# Side-chain replacements in a minibinder against a Fulvivirga Hsp20 protein

The binder covered two parts of its target, an Hsp20/alpha crystallin family protein from Fulvivirga: a helical stretch near the N terminus, bearing aromatic and aliphatic side chains, and a largely hydrophobic patch of strands. All structures were computed, and changes in binding reflect a model's assessment of each interface rather than measurements.

Target: MEDNMKYDHDINWVRRVLQSADIMNTFNGGSVSPQVQIKKTNHYKQINSRVPGVSPEELRVEVINGHLIIYHNVVFDASQDDFVVPHVVVSHTLEPHIDRMGINANYENGVLKVILPYDDLQTDFHRNIDIDISM

Starting binder: SILAAIRKFLRILRRAARILRRIIRDLAEQGGSEEARALARYVEYLLRRVERAARNERRRYRSLIQ

This is the structural model for those sequences.
Amino acid sequence: MEDNMKYDHDINWVRRVLQSADIMNTFNGGSVSPQVQIKKTNHYKQINSRVPGVSPEELRVEVINGHLIIYHNVVFDASQDDFVVPHVVVSHTLEPHIDRMGINANYENGVLKVILPYDDLQTDFHRNIDIDISM
Amino acid sequence: SILAAIRKFLRILRRAARILRRIIRDLAEQGGSEEARALARYVEYLLRRVERAARNERRRYRSLIQ
Repeated sequence: MEDNMKYDHDINWVRRVLQSADIMNTFNGGSVSPQVQIKKTNHYKQINSRVPGVSPEELRVEVINGHLIIYHNVVFDASQDDFVVPHVVVSHTLEPHIDRMGINANYENGVLKVILPYDDLQTDFHRNIDIDISM
Repeated sequence: SILAAIRKFLRILRRAARILRRIIRDLAEQGGSEEARALARYVEYLLRRVERAARNERRRYRSLIQ
């Protein structure tokens, strides 16, 4: 099979890229899938996420393009090449009555809690949401 | 941002496909020895997987990357 060594480096690089893509499919469909619970009250919606194997410092929360996004970046091959693949845990479409300026996040006992308070209509918005980590 | 991370990964997949297509062209120009044909079939298999991965990523994030 290997009668030409000049392609080995490129083929191996592609195989590592494919390996990372295969791992991400396992996260999305396997037994290690994140657990997500949505709670609604009269005054706010709360999204609870448990993401096994991911520390709170690795988690990111963004509001962008009308969505609340909870994700973390998975790093493959930490040598000189940067194979960073985002793993989106939650993509939640924000209703117009969510007060986007009031969105806040905290992490406690392995659960990321994102509070979506209700308010008047907002149309265009983008912010990063800080995670408040409790020991 | 999440958009930047998604776009970077899509660029990596496109680069992988370009590399594999170049290898396939190079092997076709080598005159078709059995060794070259066997390697070409393997590289074509890898290319199909890369293209599928790219389609899956674009579909998954369609509402974000528009």

The 66-residue binder had two helices. The first ran from target I64, Y71 and P86 in the strands to target W13 and Y7 in the helical stretch. The second returned past target I11 and L18 to H67 and I69. Each trial made replacements in the running best, initially the starting binder.

## 1. A36R

A36R, in the second helix, had a neutral influence on predicted binding. Alanine had made no steady contact, whereas arginine formed a salt bridge with target D3. An exposed charge pair may gain little over contact with water.

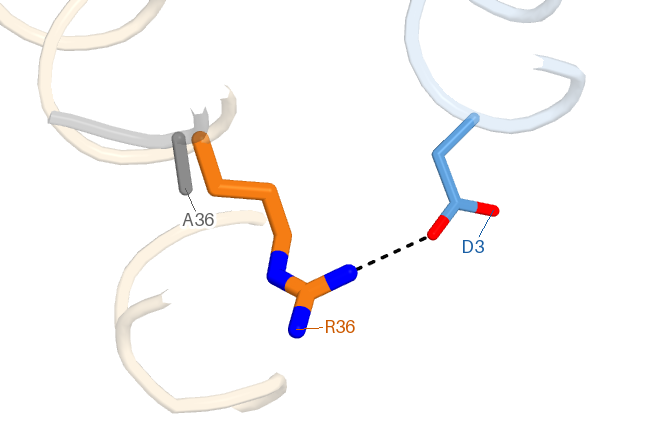
A36R beside target D3, with the old side chain gray, the new one orange and target residues blue. The close-ups each come from a single predicted structure, whose polar contacts are dashed; some don't hold up in repeat predictions, and the text doesn't count them.

## 2. S33D/L46H

Carrying S33D/L46H, the binder was expected to attach about as firmly as before. Loop position 33 made no steady contact as either residue. In the second helix, L46 had rested against target R15 and L18, and the more polar histidine retained only L18.

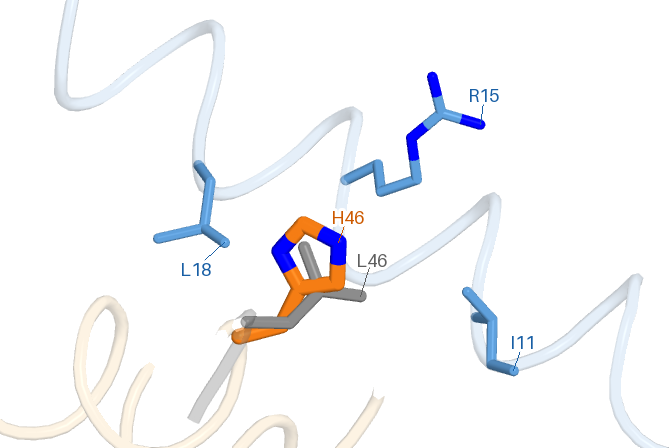
L46H with target I11, R15 and L18.

## 3. E35R

The E35R variant had predicted binding on par with the running best. Glutamate, early in the second helix, had no stable partner, and arginine only grazed target M1. Charge probably mattered little so far out on the rim.

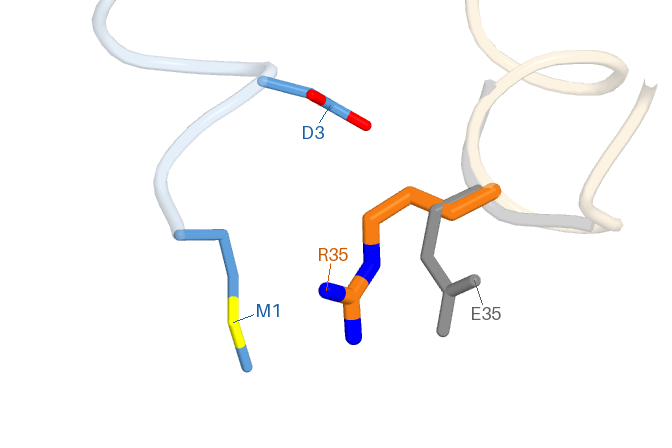
E35R with target M1 and D3.

## 4. D26I/L46V

D26I/L46V tended to leave modelled binding alone. In the first helix, isoleucine only brushed target Y7, against which D26 had packed, and binder Q30 lost its hydrogen bond to that tyrosine. The shorter V46 scarcely reached target V14 and L18. Together with trial 2, this suggested that leucine was dispensable at position 46.

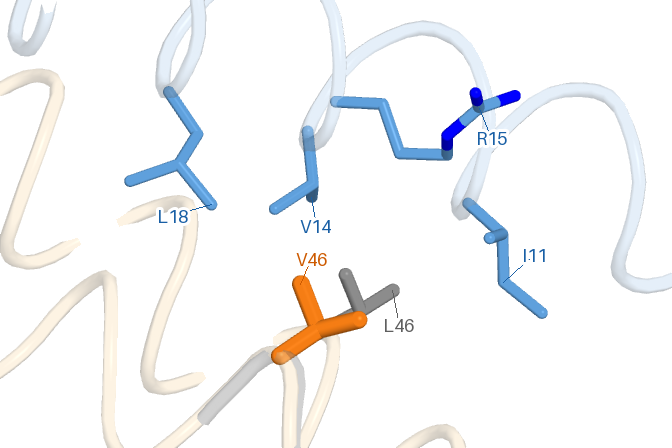
L46V with target I11, V14, R15 and L18.

## 5. L3Y/R15I/Y61L

For L3Y/R15I/Y61L, the computation gave weaker binding. In the first helix, Y3 largely lost leucine's contact with target I64, while I15 still lay against target W13. In the second, L61 lacked both tyrosine's hydrogen bond to the target P86 backbone and its packing against target V88. Binder R60 also lost its hydrogen bond to target N25. A looser hold on the strands was a plausible cause, though no replacement was isolated.

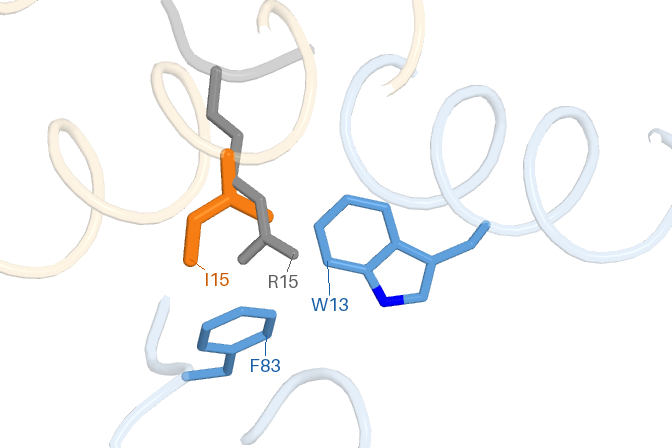
R15I with target W13 and F83.

## 6. A16I/L20F/R22L

A16I/L20F/R22L, in the first helix, strongly disfavored predicted binding, and the binder could no longer be placed reliably. A16 and L20 had both contacted target V14, and R22 had formed a salt bridge with target D10. Crowding around V14, loss of the charge pair, or both may have been responsible.

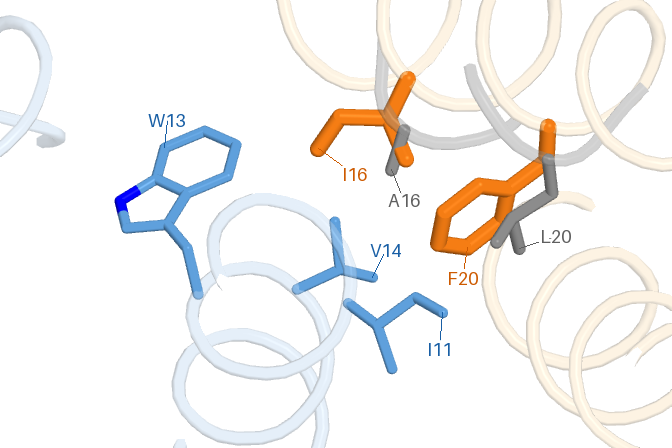
A16I and L20F with target I11, W13 and V14.

## 7. L20W

With L20W alone, the binder was predicted to attach far less firmly. No dependable bound arrangement emerged. Leucine had fitted against target V14, where the large, rigid indole probably lacked room. Phenylalanine may have posed the same problem in trial 6.

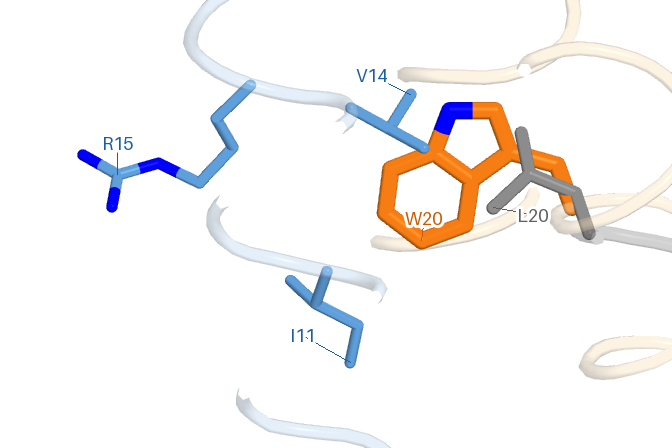
L20W with target I11, V14 and R15.

## 8. Y42T/V50I

The Y42T/V50I variant bound more strongly than the running best in the prediction. Both positions lay in the second helix. Y42 had skimmed target I11 and R15, and threonine skimmed only R15. V50 had contacted target L18, while isoleucine also reached target V14. Its extra carbon plausibly filled hydrophobic space, although removal of the tyrosine may have contributed. Both replacements were carried forward.

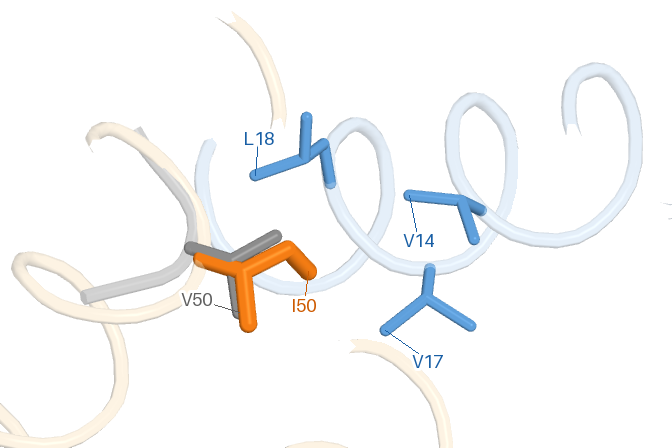
V50I with target V14, V17 and L18.

## 9. L64I

L64I, near the binder's C terminus, left computed binding about the same. Isoleucine kept the backbone hydrogen bond to target N65 and the packing against target I69, but lost contact with target H67. The retained interactions apparently sufficed.

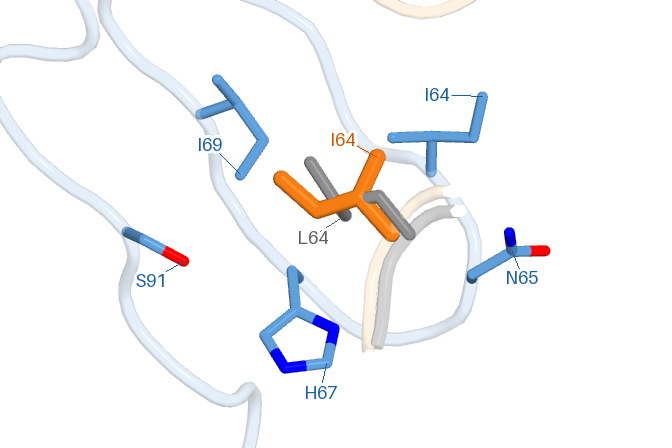
L64I with target I64, N65, H67, I69 and S91.

## 10. R15L

The prediction for R15L was essentially unaltered binding. Leucine lay against target W13 as arginine had, suggesting that a hydrocarbon surface was enough beside this ring. The similar R15I thus seemed a less likely cause of the decline in trial 5.

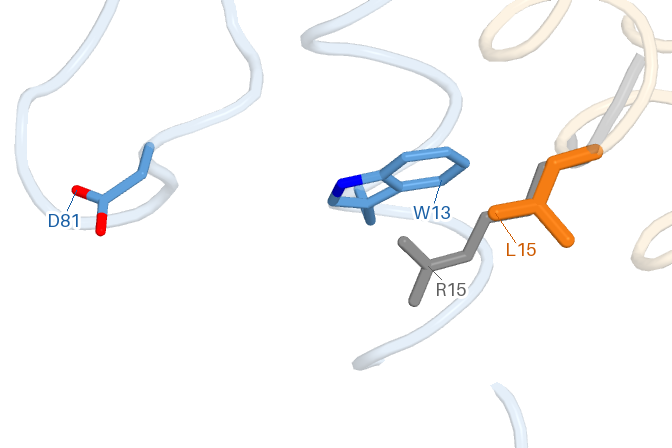
R15L with target W13 and D81.

## 11. K8E/F9Y/E57T

K8E/F9Y/E57T favored binding in the model. In the first helix, E8 gave up lysine's marginal contact with target D81. F9 had packed against target A21 and V85, whereas tyrosine met M24 and V85. In the second helix, T57 lightly touched target M24 as well as N25, which glutamate had grazed. Binder R60 gained a hydrogen bond to the M24 backbone. A closer fit around this methionine may explain the gain, which could not be assigned to one replacement. All three were kept.

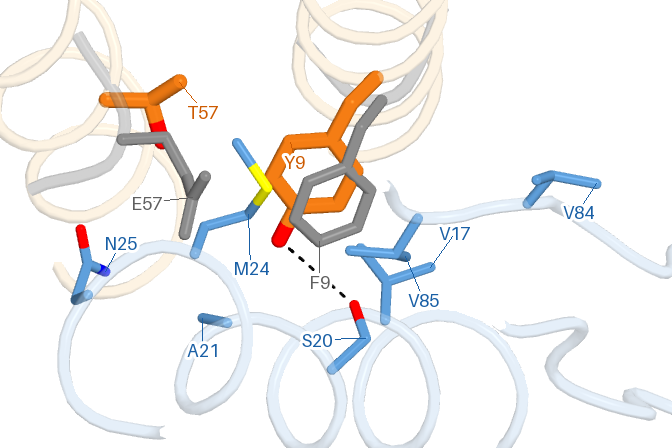
F9Y and E57T with target residues including A21, M24, N25 and V85.

## 12. I2V/L3F/A16F

Bearing I2V/L3F/A16F in its first helix, the binder was expected to hold far less firmly. Its position on the target became uncertain. I2 had nestled among target E62, I69, Y71 and P86, L3 against target I64, and A16 against target V14. Valine may have underfilled its site, and either phenylalanine may have been too bulky.

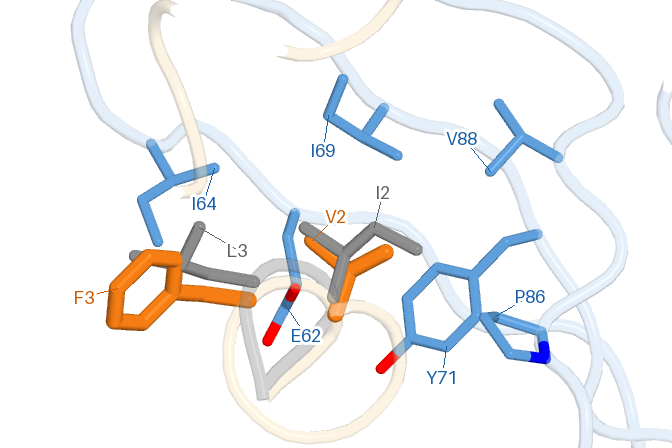
I2V and L3F with target residues including I64, I69, Y71 and P86.

## 13. A5G/Y9N/L64F

The A5G/Y9N/L64F variant showed far weaker predicted binding than the running best. Glycine, which also tends to destabilize helices, lost alanine's contact with target P86. N9 touched target F83 instead of M24 and V85. F64 retained target N65 and I69 but lost H67. Binder I2 and Y61 also shed contacts with the strands. Diminished hydrophobic packing probably outweighed a regained salt bridge between binder R22 and target D10.

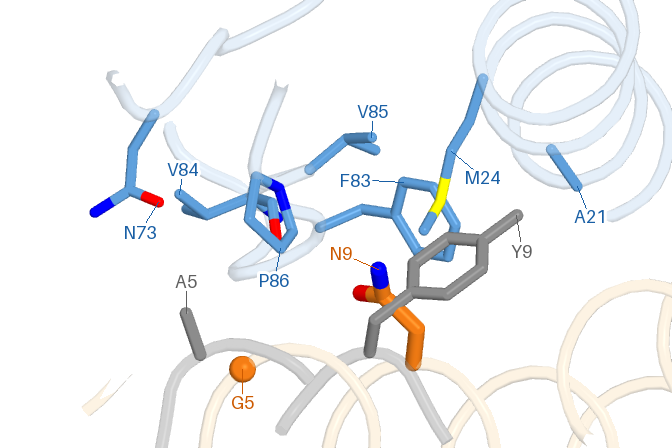
Y9N and A5G with target residues including M24, F83, V85 and P86.

## 14. E35D

E35D made little difference to modelled binding. Glutamate had brushed target N4, and aspartate brushed M1 and N4. As in trial 3, this position appeared too peripheral to matter.

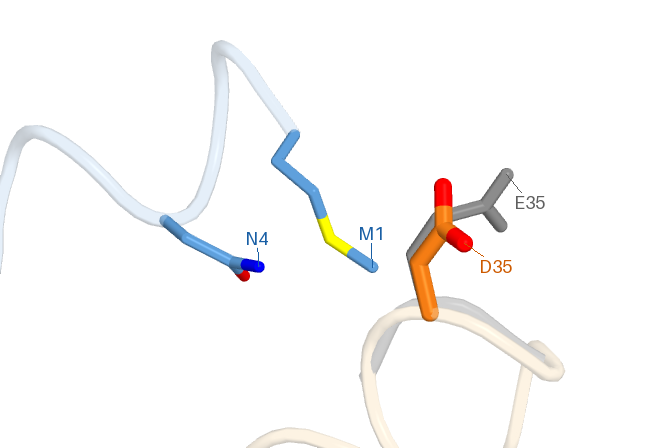
E35D with target M1 and N4.

## 15. R49V

Computed binding for R49V was about unchanged. Valine preserved arginine's packing against target L18 from the second helix, and binder R60 gained contact with target N25. A nonpolar surface seemed sufficient at position 49.

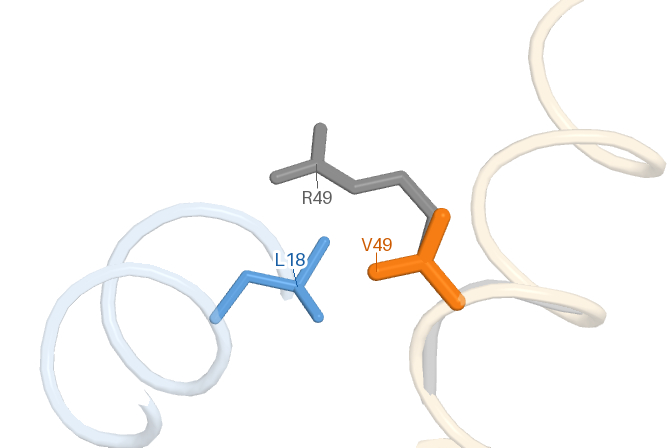
R49V with target L18.

## 16. I65T

I65T, at the end of the second helix, favored predicted binding. Isoleucine had made no steady contact, and threonine only grazed target N65, so the local contacts did not explain the gain. Elsewhere, binder I6 met target M24, and binder Y9 gained packing against target S20 and a hydrogen bond to the target V17 backbone. Binder Y61 lost contact with target V88, and binder S63 lost a hydrogen bond to target H67. The benefit may have come from a shift in how the binder sat. I65T was retained.

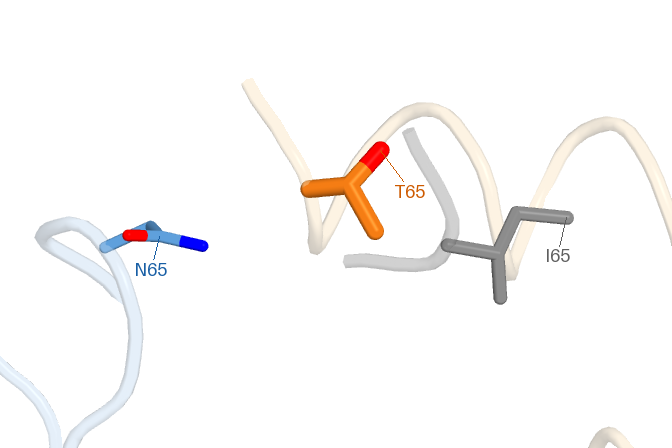
I65T near target N65, with the old binder superimposed on the new pose.

## 17. I2L/R60E

With I2L/R60E, the binder was predicted to attach about equally firmly. L2 preserved the backbone hydrogen bonds to target E62 and Y71, and traded packing against E62 for target I64 and V88. E60 lost arginine's contact with target M24, as did binder T57. Either the changes mattered little or they offset each other, and neither was kept.

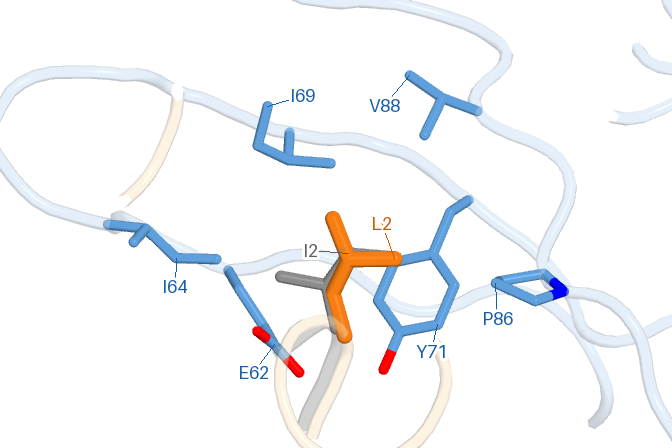
I2L with target E62, I64, I69, Y71, P86 and V88.

## The best design and the target's preferences

The best design, from trial 16, carried K8E/F9Y/Y42T/V50I/E57T/I65T. Its interface was modelled with confidence, and its predicted binding was far stronger than at the start.

Final binder: SILAAIREYLRILRRAARILRRIIRDLAEQGGSEEARALARTVEYLLRRIERAARNTRRRYRSLTQ

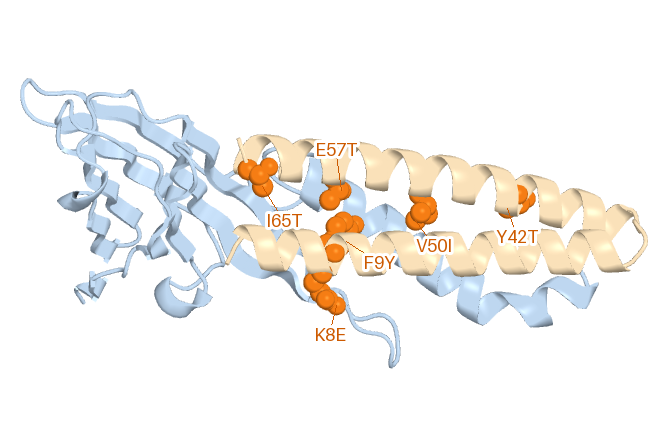
The final complex, with the target pale blue, the binder pale orange and side chains that differ from the start as orange spheres.

Along the target's helical stretch, the predictions favored closely fitting hydrophobic residues: binder A16, L20 and I50 around target V14, with I12 and I19 against target W13, and I23 and L27 against target Y7. Binder Y9 joined the two surfaces, laying its ring against target M24, F83, V85 and P86 while hydrogen bonding to target S20 and the V17 and A21 backbone.

On the strands, the favored design had aliphatic residues at binder positions 2, 3, 5 and 64, with backbone hydrogen bonds from 2 and 64. Threonine was preferred to isoleucine at 65. Binder positions 15, 35, 36, 46 and 49 tolerated substitution, and an added salt bridge at the rim brought no predicted gain.

The clearest replacement to avoid was tryptophan at binder position 20. On the less certain evidence of combined replacements, the predictions also favored keeping position 16 small, keeping aromatic rings out of position 3, and retaining A5 and the rings at 9 and 61.